Client: What is the target, and where does the binder sit?

Consultant: It is a bacterial Pleckstrin homology domain-containing protein from Oxalobacteraceae. The site spans a short helix, the loop after it and nearby strands. Every verdict on binding, like every structure here, is computed rather than measured.

Client: The target sequence is: MPVLELTDEALTIRLTLWEKLASFQGNVRIPLRHVRGATDDDGFRGTALGLRAPGTGVPGVISAGTYHKGGDRQFVFMTRGRQPLVIELQDEKWARVILGVPDARAMATRINALAMVPA

The starting design, a 74-residue minibinder, is: HPEVEEDIDADEFDRIQQRAMRIADANPNVTVYWEILGVRDGILRKDLVYFDAATGVTTRRRFRMRATEEELRQ

Backbone model:
């Protein structure tokens, strides 16, 4: 599972070797001022991701990589049994990040608390 | 079949993957992916595969890198 690290300055997504291979991405660091907000998405479906390139996708098991939907570029790492966390971005190459986490609502609350503090 | 296997470390792996991603981003007909050949004695062997759908051409580069069991499990 990708590790999400939060500071008062940045959100960092750390990937293991296997996760880098599966997603075709390195570690990602996003300044908090580029985070628009975060939500849990109980209604998430793999088909809602759009076109995948590149990455790994096995329906019902894993969706990892870069996905294109409606002109938006999305970084996705979802595995079976995890809750979808959606992080909306600005001024980044991705419009959003979608990560499977153990508690998406709790993580979204933590992100919003840090990102919604006025600069 | 790649005739040469390139030995790389973690930093080289990150740079190679990033470059391949930039190529795929710039060329809509090109798909990139890893094919894992195996892990033996702490060495991961894998191919970086470029497939060009417009020409049907496949290009492969074969790599070896150290991969501890911990790194693979995480």
């Amino acid at each position: 599972m990708p590790v999400l690290e939060l500071t008062d300055e940045a959100l960092t997504i750390r990937l293991t070797l296997w996760e880098k291979l599966a997603s075709f991405q390195g570690n990602v660091r996003i300044p908090l001022r580029h985070v628009r907000g975060a939500t849990d998405d109980d209604g998430f479906r793999g088909t809602a991701l759009g076109l995948r390139a590149p990455g790994t996708g096995v329906p019902g098991v894993i969706s990892a990589g870069t996905y294109h939907k409606g002109g938006d570029r999305q970084f996705v790492f979802m595995t079976r049994g995890r809750q979808p966390l959606v992080i909306e971005l600005q001024d980044e190459k991705w419009a959003r990040v979608i990560l499977g986490v153990p508690d998406a609502r709790a993580m979204a609350t933590r992100i919003n608390a840090l990102a919604m503090v006025p600069a | 079949h790649p005739e040469v296997e390139e030995d790389i470390d973690a930093d080289e792996f990150d740079r190679i993957q990033q470059r391949a991603m930039r190529i795929a981003d710039a060329n809509p007909n090109v798909t990139v992916y890893w094919e894992i050949l195996g892990v033996r004695d702490g060495i991961l062997r894998k191919d970086l595969v470029y497939f060009d759908a417009a020409t049907g051409v496949t290009t492969r580069r074969r790599f070896r890198m150290r991969a501890t069991e911990e790194e693979l499990r995480q």

My mutations are all in the binder. Is predicted binding stronger or weaker with p.Tyr50Leu?

Consultant: Stronger, so it is carried forward. Neither side chain at this strand 2 position touches the target steadily, so contacts don't explain the gain.

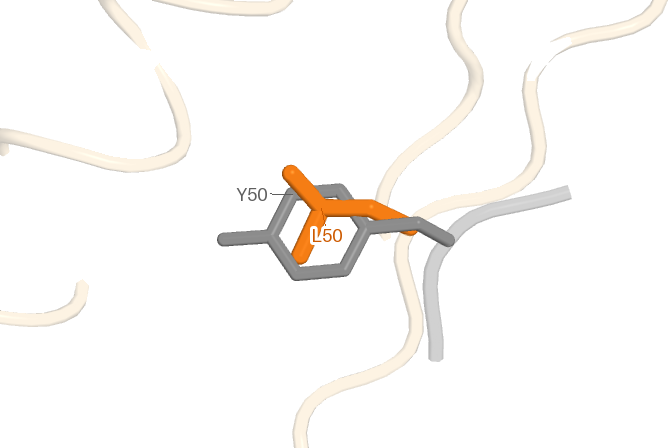
The p.Tyr50Leu site, old side chain gray and new orange, with no target residue (blue in close-ups) near enough to draw. Dashes in these pictures mark polar contacts in a single prediction; some don't hold up in repeat predictions, and the text doesn't count them.

Client: Does a variant with p.Asp14Glu, p.Trp34Phe and p.Leu44Tyr hold on more tightly?

Consultant: Seemingly not; its predicted grip loosens greatly, with no reliable pose. Beforehand, binder Asp14 in helix 1 forms a salt bridge with target Lys20, binder Trp34 in strand 1 rests against target Leu21 and Phe24, and binder Leu44 in strand 2 grazes target Leu17 and Leu21. This trial cannot apportion blame.

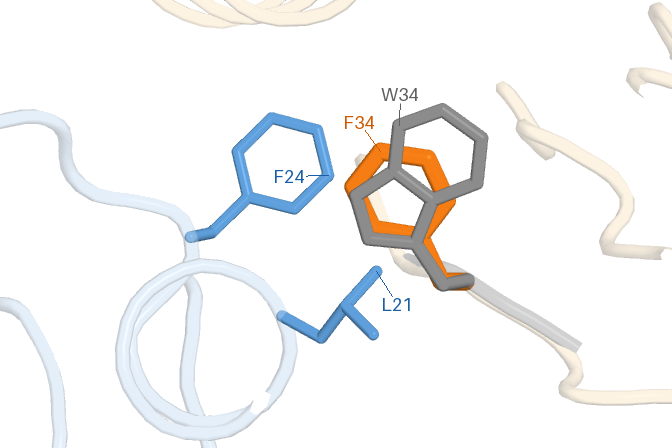
The p.Trp34Phe mutation overlaid on the earlier pose, with target Leu21 and Phe24.

Client: Would p.Gln17Met hurt how the binder sticks?

Consultant: Yes, it's predicted to hurt badly, leaving the placement uncertain. Binder Gln17, in helix 1, lies against target Phe24 and hydrogen-bonds to the backbone of target Gln25. Methionine has similar reach but lacks the amide, so that bond probably matters.

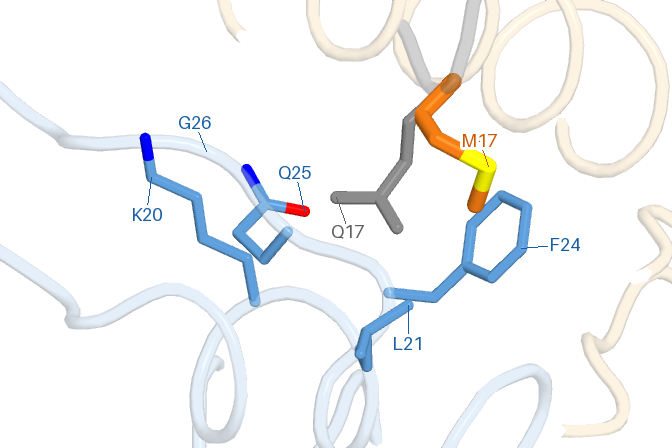
The p.Gln17Met mutation overlaid on the earlier pose, with target Lys20, Phe24 and Gln25.

Client: Would p.Met21Asn, p.Val32Gly and p.Tyr33Trp together bind better or worse than the best design so far?

Consultant: Better, by prediction, and all three stay. In helix 1, binder Met21 contacts target Phe24, Pro54 and Thr66; asparagine instead hydrogen-bonds to the Phe24 backbone. In strand 1, glycine gives up most of valine's contact with target Phe24 and Pro54, while tryptophan leans on Pro54 where tyrosine only brushes Phe24.

Binder Gln17 moves its hydrogen bond from the backbone of target Gln25 to that of Phe24 and rests against Gln25, and binder Thr31 meets target Pro54. The polar pairing may suit this loop, but no single mutation can take the credit.

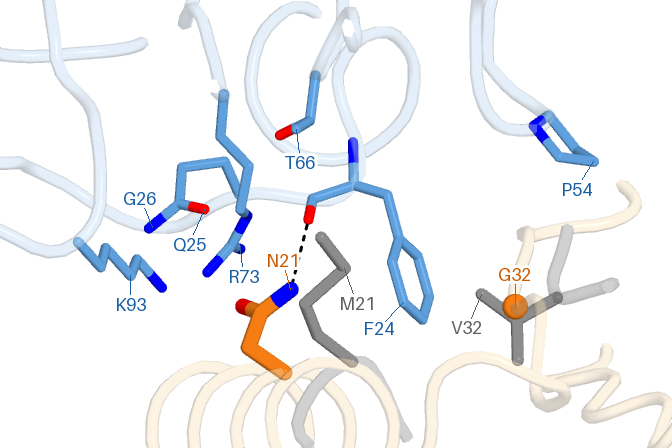
The p.Met21Asn and p.Val32Gly mutations, with target residues including Phe24, Gln25, Pro54 and Thr66.

Client: Does p.Ala24Val compromise recognition of the target?

Consultant: No, predicted recognition improves, making this the best design so far. Alanine at this helix 1 position makes no lasting contact, whereas valine reaches target Pro54, plausibly filling a gap beside its nonpolar ring. Binder Asp25 trades its salt bridge with target Arg73 for a backbone hydrogen bond, and binder Thr31 eases off target Pro54.

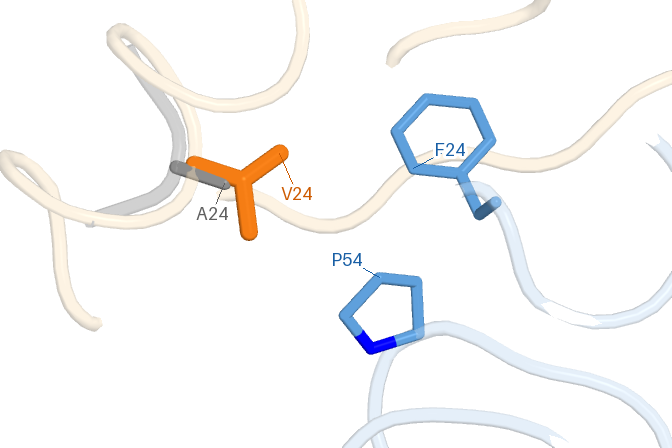
The p.Ala24Val mutation, with target Phe24 and Pro54.

Client: Pick the word for binding with p.Thr31Lys: stronger or weaker?

Consultant: Much weaker, the prediction says, with no dependable pose. Binder Thr31, in strand 1, only skims target Ala53 and Pro54. A long, charged side chain may be unwelcome beside that nonpolar pair.

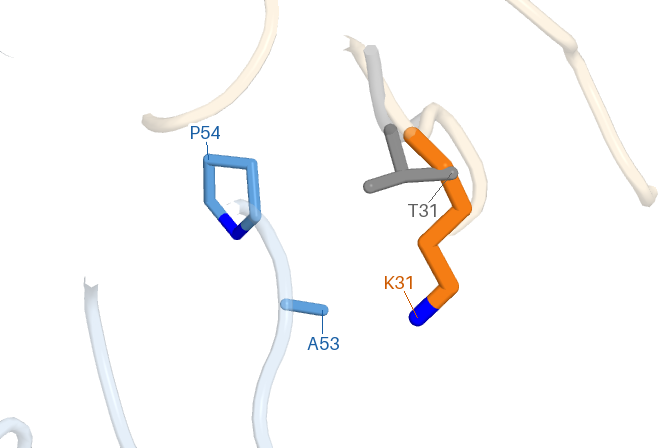
The p.Thr31Lys mutation overlaid on the earlier pose, with target Ala53 and Pro54.

Client: Does the p.Glu71Arg variant grip more tightly?

Consultant: Seemingly not; its modelled grip is far looser and its position unresolved. Binder Glu71, in helix 2, hardly reaches target Leu17. The charge reversal might matter, but that light contact doesn't explain so large a loss.

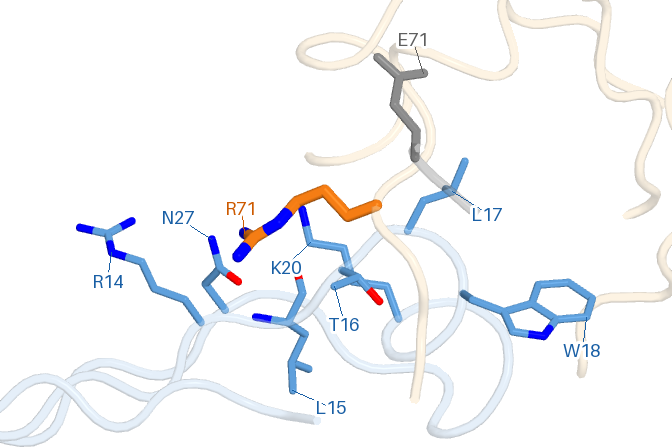
The p.Glu71Arg mutation overlaid on the earlier pose, with target residues including Arg14, Leu17 and Lys20.

Client: Would p.Leu44Arg hurt binding?

Consultant: Yes, it's predicted to hurt severely, and no clear pose emerges. Binder Leu44 sits at the fringe of target Leu17 and Leu21, greasy side chains that presumably offer arginine's charge no partner.

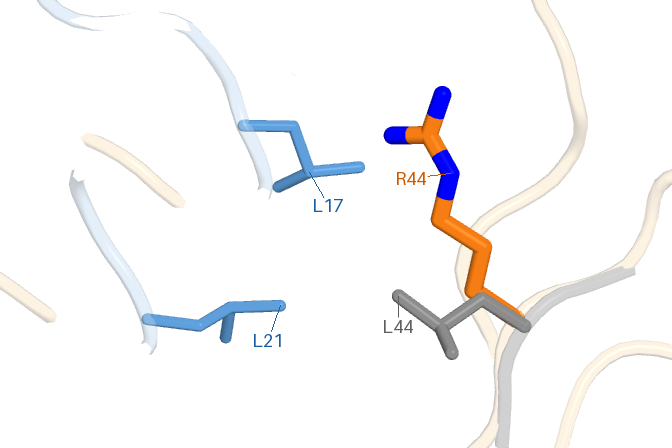
The p.Leu44Arg mutation overlaid on the earlier pose, with target Leu17 and Leu21.

Client: Would combining p.Asp25Gln, p.Leu44Asn and p.Lys46Met do better or worse?

Consultant: Far worse than the best design so far, as computed, with no trustworthy placement. Binder Asp25, in helix 1, has its backbone bond to target Arg73 and a salt bridge with target Lys93, which neutral glutamine cannot form. In strand 2, binder Leu44 turns polar, and binder Lys46, which lies against target Leu21, loses its charge. Any of these could contribute.

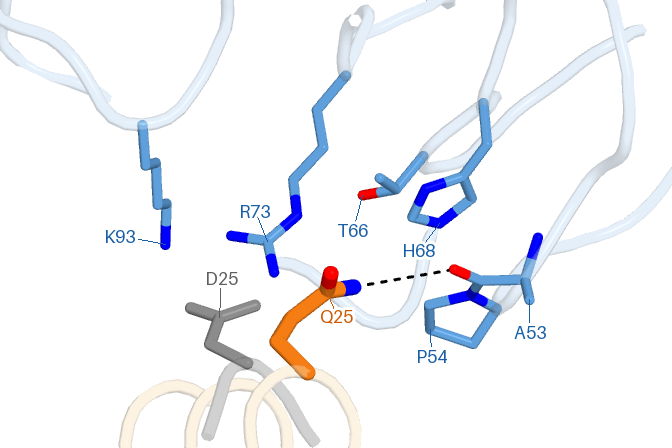
The p.Asp25Gln mutation, with target residues including Pro54, Arg73 and Lys93.

Client: Does p.Met65Trp compromise recognition?

Consultant: Yes, predicted recognition suffers. Both side chains at this strand 3 position press against target Leu17, so the contacts give no clear reason. Flexible methionine may simply fit better than a broad, rigid ring.

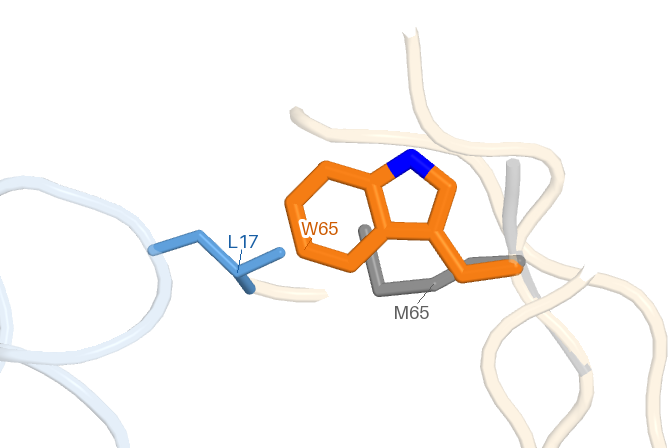
The p.Met65Trp mutation, with target Leu17.

Client: Stronger or weaker with p.Trp34Phe alone?

Consultant: Far weaker in the prediction, which finds no convincing pose. Binder Trp34 spans target Leu21 and Phe24. Phenylalanine is still aromatic, but its smaller ring probably cannot cover both as well.

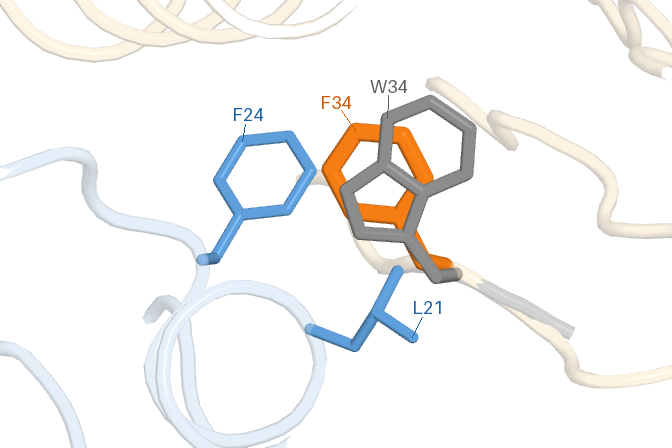
The p.Trp34Phe mutation superposed on the earlier pose, beside target Leu21 and Phe24.

Client: Does p.Leu50Glu make the binder hold on more tightly?

Consultant: Seemingly not; the computed hold loosens. Binder Leu50 by now brushes target Phe24, while glutamate makes no steady contact. Since leucine also beats tyrosine, this spot may prefer a moderately sized, nonpolar side chain.

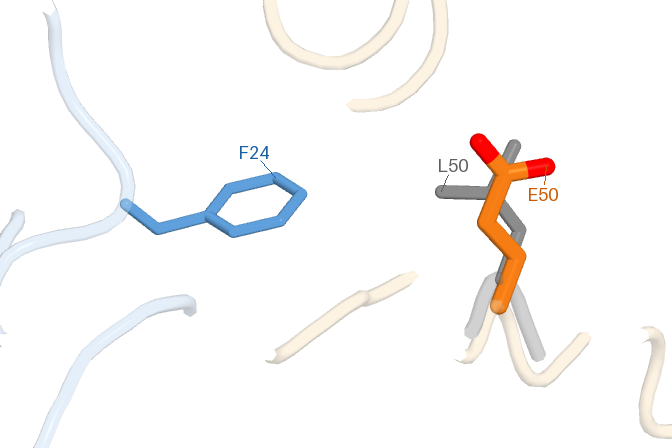
The p.Leu50Glu mutation, with target Phe24.

Client: Would p.Asp14Glu on its own hurt how the binder sticks?

Consultant: Yes, it's expected to hurt a great deal. The pose shifts, the salt bridge with target Lys20 disappears, and glutamate finds no steady partner. The charge is unchanged, which suggests that one extra methylene upsets the geometry.

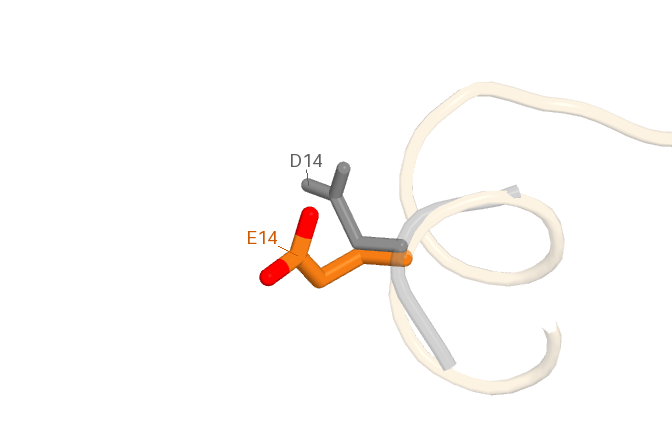
The p.Asp14Glu mutation, with the old binder laid onto the new pose and no target residue near enough to draw.

Client: Would the p.Asp14Leu variant bind better or worse?

Consultant: Much worse than the best design so far, by prediction. Leucine touches target Lys20 but cannot pair with its charge. Binder Phe13 loses that lysine too, and binder Gln17 lets go of target Gln25 and moves its hydrogen bond from the backbone of target Phe24 to that of Lys20. New packing, of binder Ala10 on target Leu17 and binder Asn21 on target Phe24, apparently doesn't compensate.

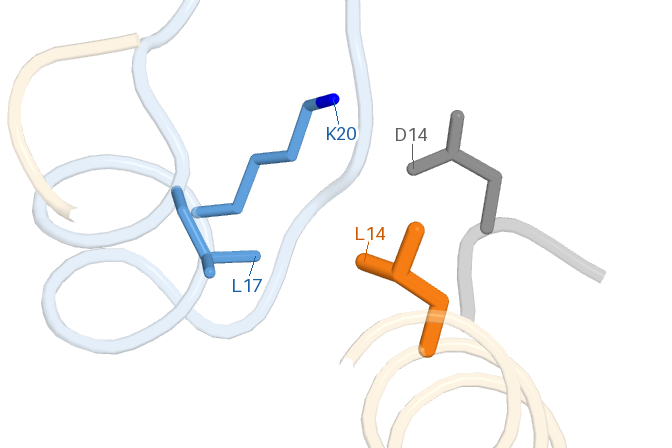
The p.Asp14Leu mutation, with target Leu17 and Lys20.

Client: Is recognition compromised by p.Gly32Glu?

Consultant: Yes, severely in the model, and the pose becomes uncertain. Binder Gly32 lies just within reach of target Phe24 and Pro54. Valine fits there in earlier designs, so charge beside those nonpolar rings may matter more than bulk alone.

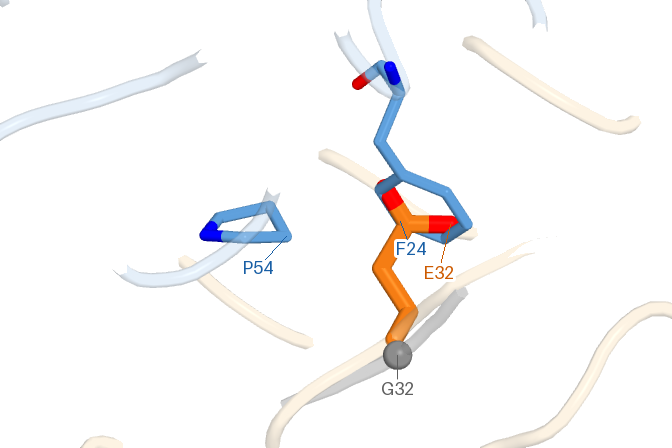
The p.Gly32Glu mutation overlaid on the earlier pose, with target Phe24 and Pro54.

Client: Which word fits p.Asp9Asn, p.Asp47Asn and p.Met65Ile together: stronger or weaker?

Consultant: Weaker, by a wide predicted margin, with no settled pose. Binder Asp9, in a loop, and Asp47, in strand 2, have no steady target contact, while binder Met65 meets target Leu17. The lost charges and isoleucine's branched shape cannot be judged separately.

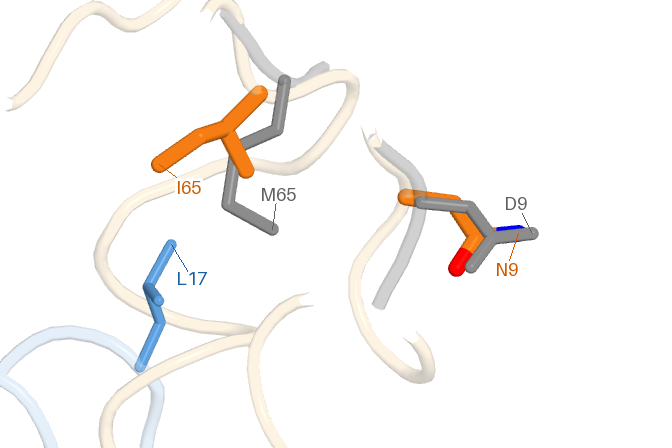
The p.Met65Ile and p.Asp9Asn mutations overlaid on the earlier pose, with target Leu17.

Client: Does a variant with p.Gly32Pro, p.Leu50Lys and p.Leu72Thr grip more tightly?

Consultant: Seemingly not; its predicted grip slackens sharply, and it cannot be placed reliably. Proline could distort strand 1 near target Phe24 and Pro54, lysine brings charge near Phe24, and threonine shortens the helix 2 side chain resting on target Leu17. Their shares are unknown.

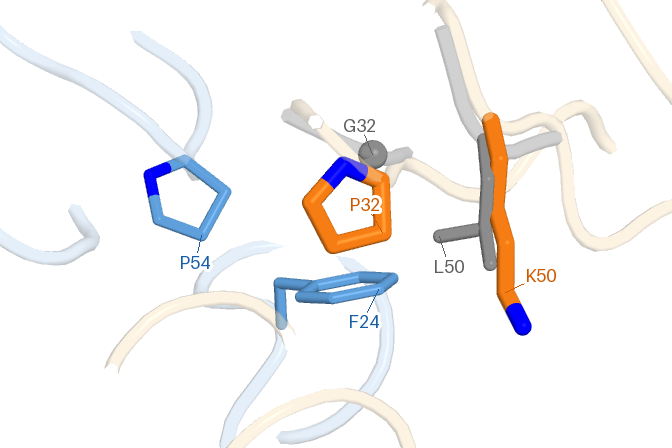
The p.Gly32Pro and p.Leu50Lys mutations overlaid on the earlier pose, with target Phe24 and Pro54.

Client: Which design is best overall?

Consultant: The one carrying p.Tyr50Leu, p.Met21Asn, p.Val32Gly, p.Tyr33Trp and p.Ala24Val. It is predicted to bind far better than the start, with a confidently modelled interface. Its sequence is: HPEVEEDIDADEFDRIQQRANRIVDANPNVTGWWEILGVRDGILRKDLVLFDAATGVTTRRRFRMRATEEELRQ

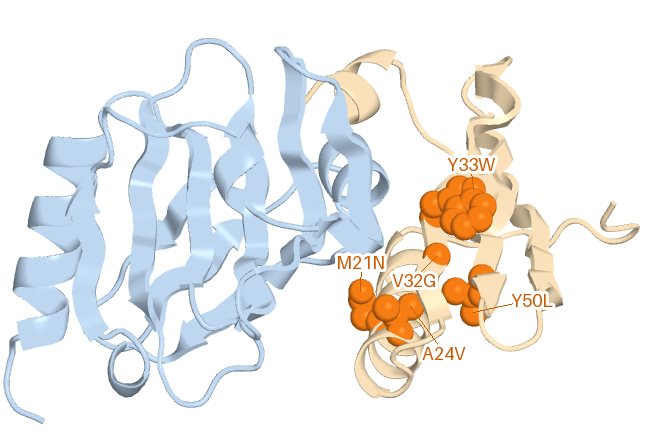
The whole final complex, target pale blue and binder pale orange, with side chains that differ from the start as orange spheres.

Client: What does this target want from a binder?

Consultant: The predictions favor nonpolar cover for target Leu17, Leu21, Phe24 and Pro54. Binder Phe13, Met65 and Leu72 cover target Leu17; binder Phe13, Trp34, Ile36 and Lys46 meet target Leu21; binder Ala20, Trp34 and Leu48 surround target Phe24; and binder Val24 reaches target Pro54. Leucine is preferred at binder position 50.

They also favor precise polar contacts from helix 1. Binder Asp14 pairs with target Lys20, where both length and charge seem to count, and the amides of binder Gln17 and Asn21 meet the backbone of target Phe24. Binder Asp25 engages target Arg73 and Lys93, although neither it nor Asn21 is varied alone.

In the binder, they disfavor a smaller ring at position 34, tryptophan at 65, methionine at 17, reversed charge at 71, and new charges at 31, 32, 44 or 50, even though those four only skirt the target's nonpolar surface.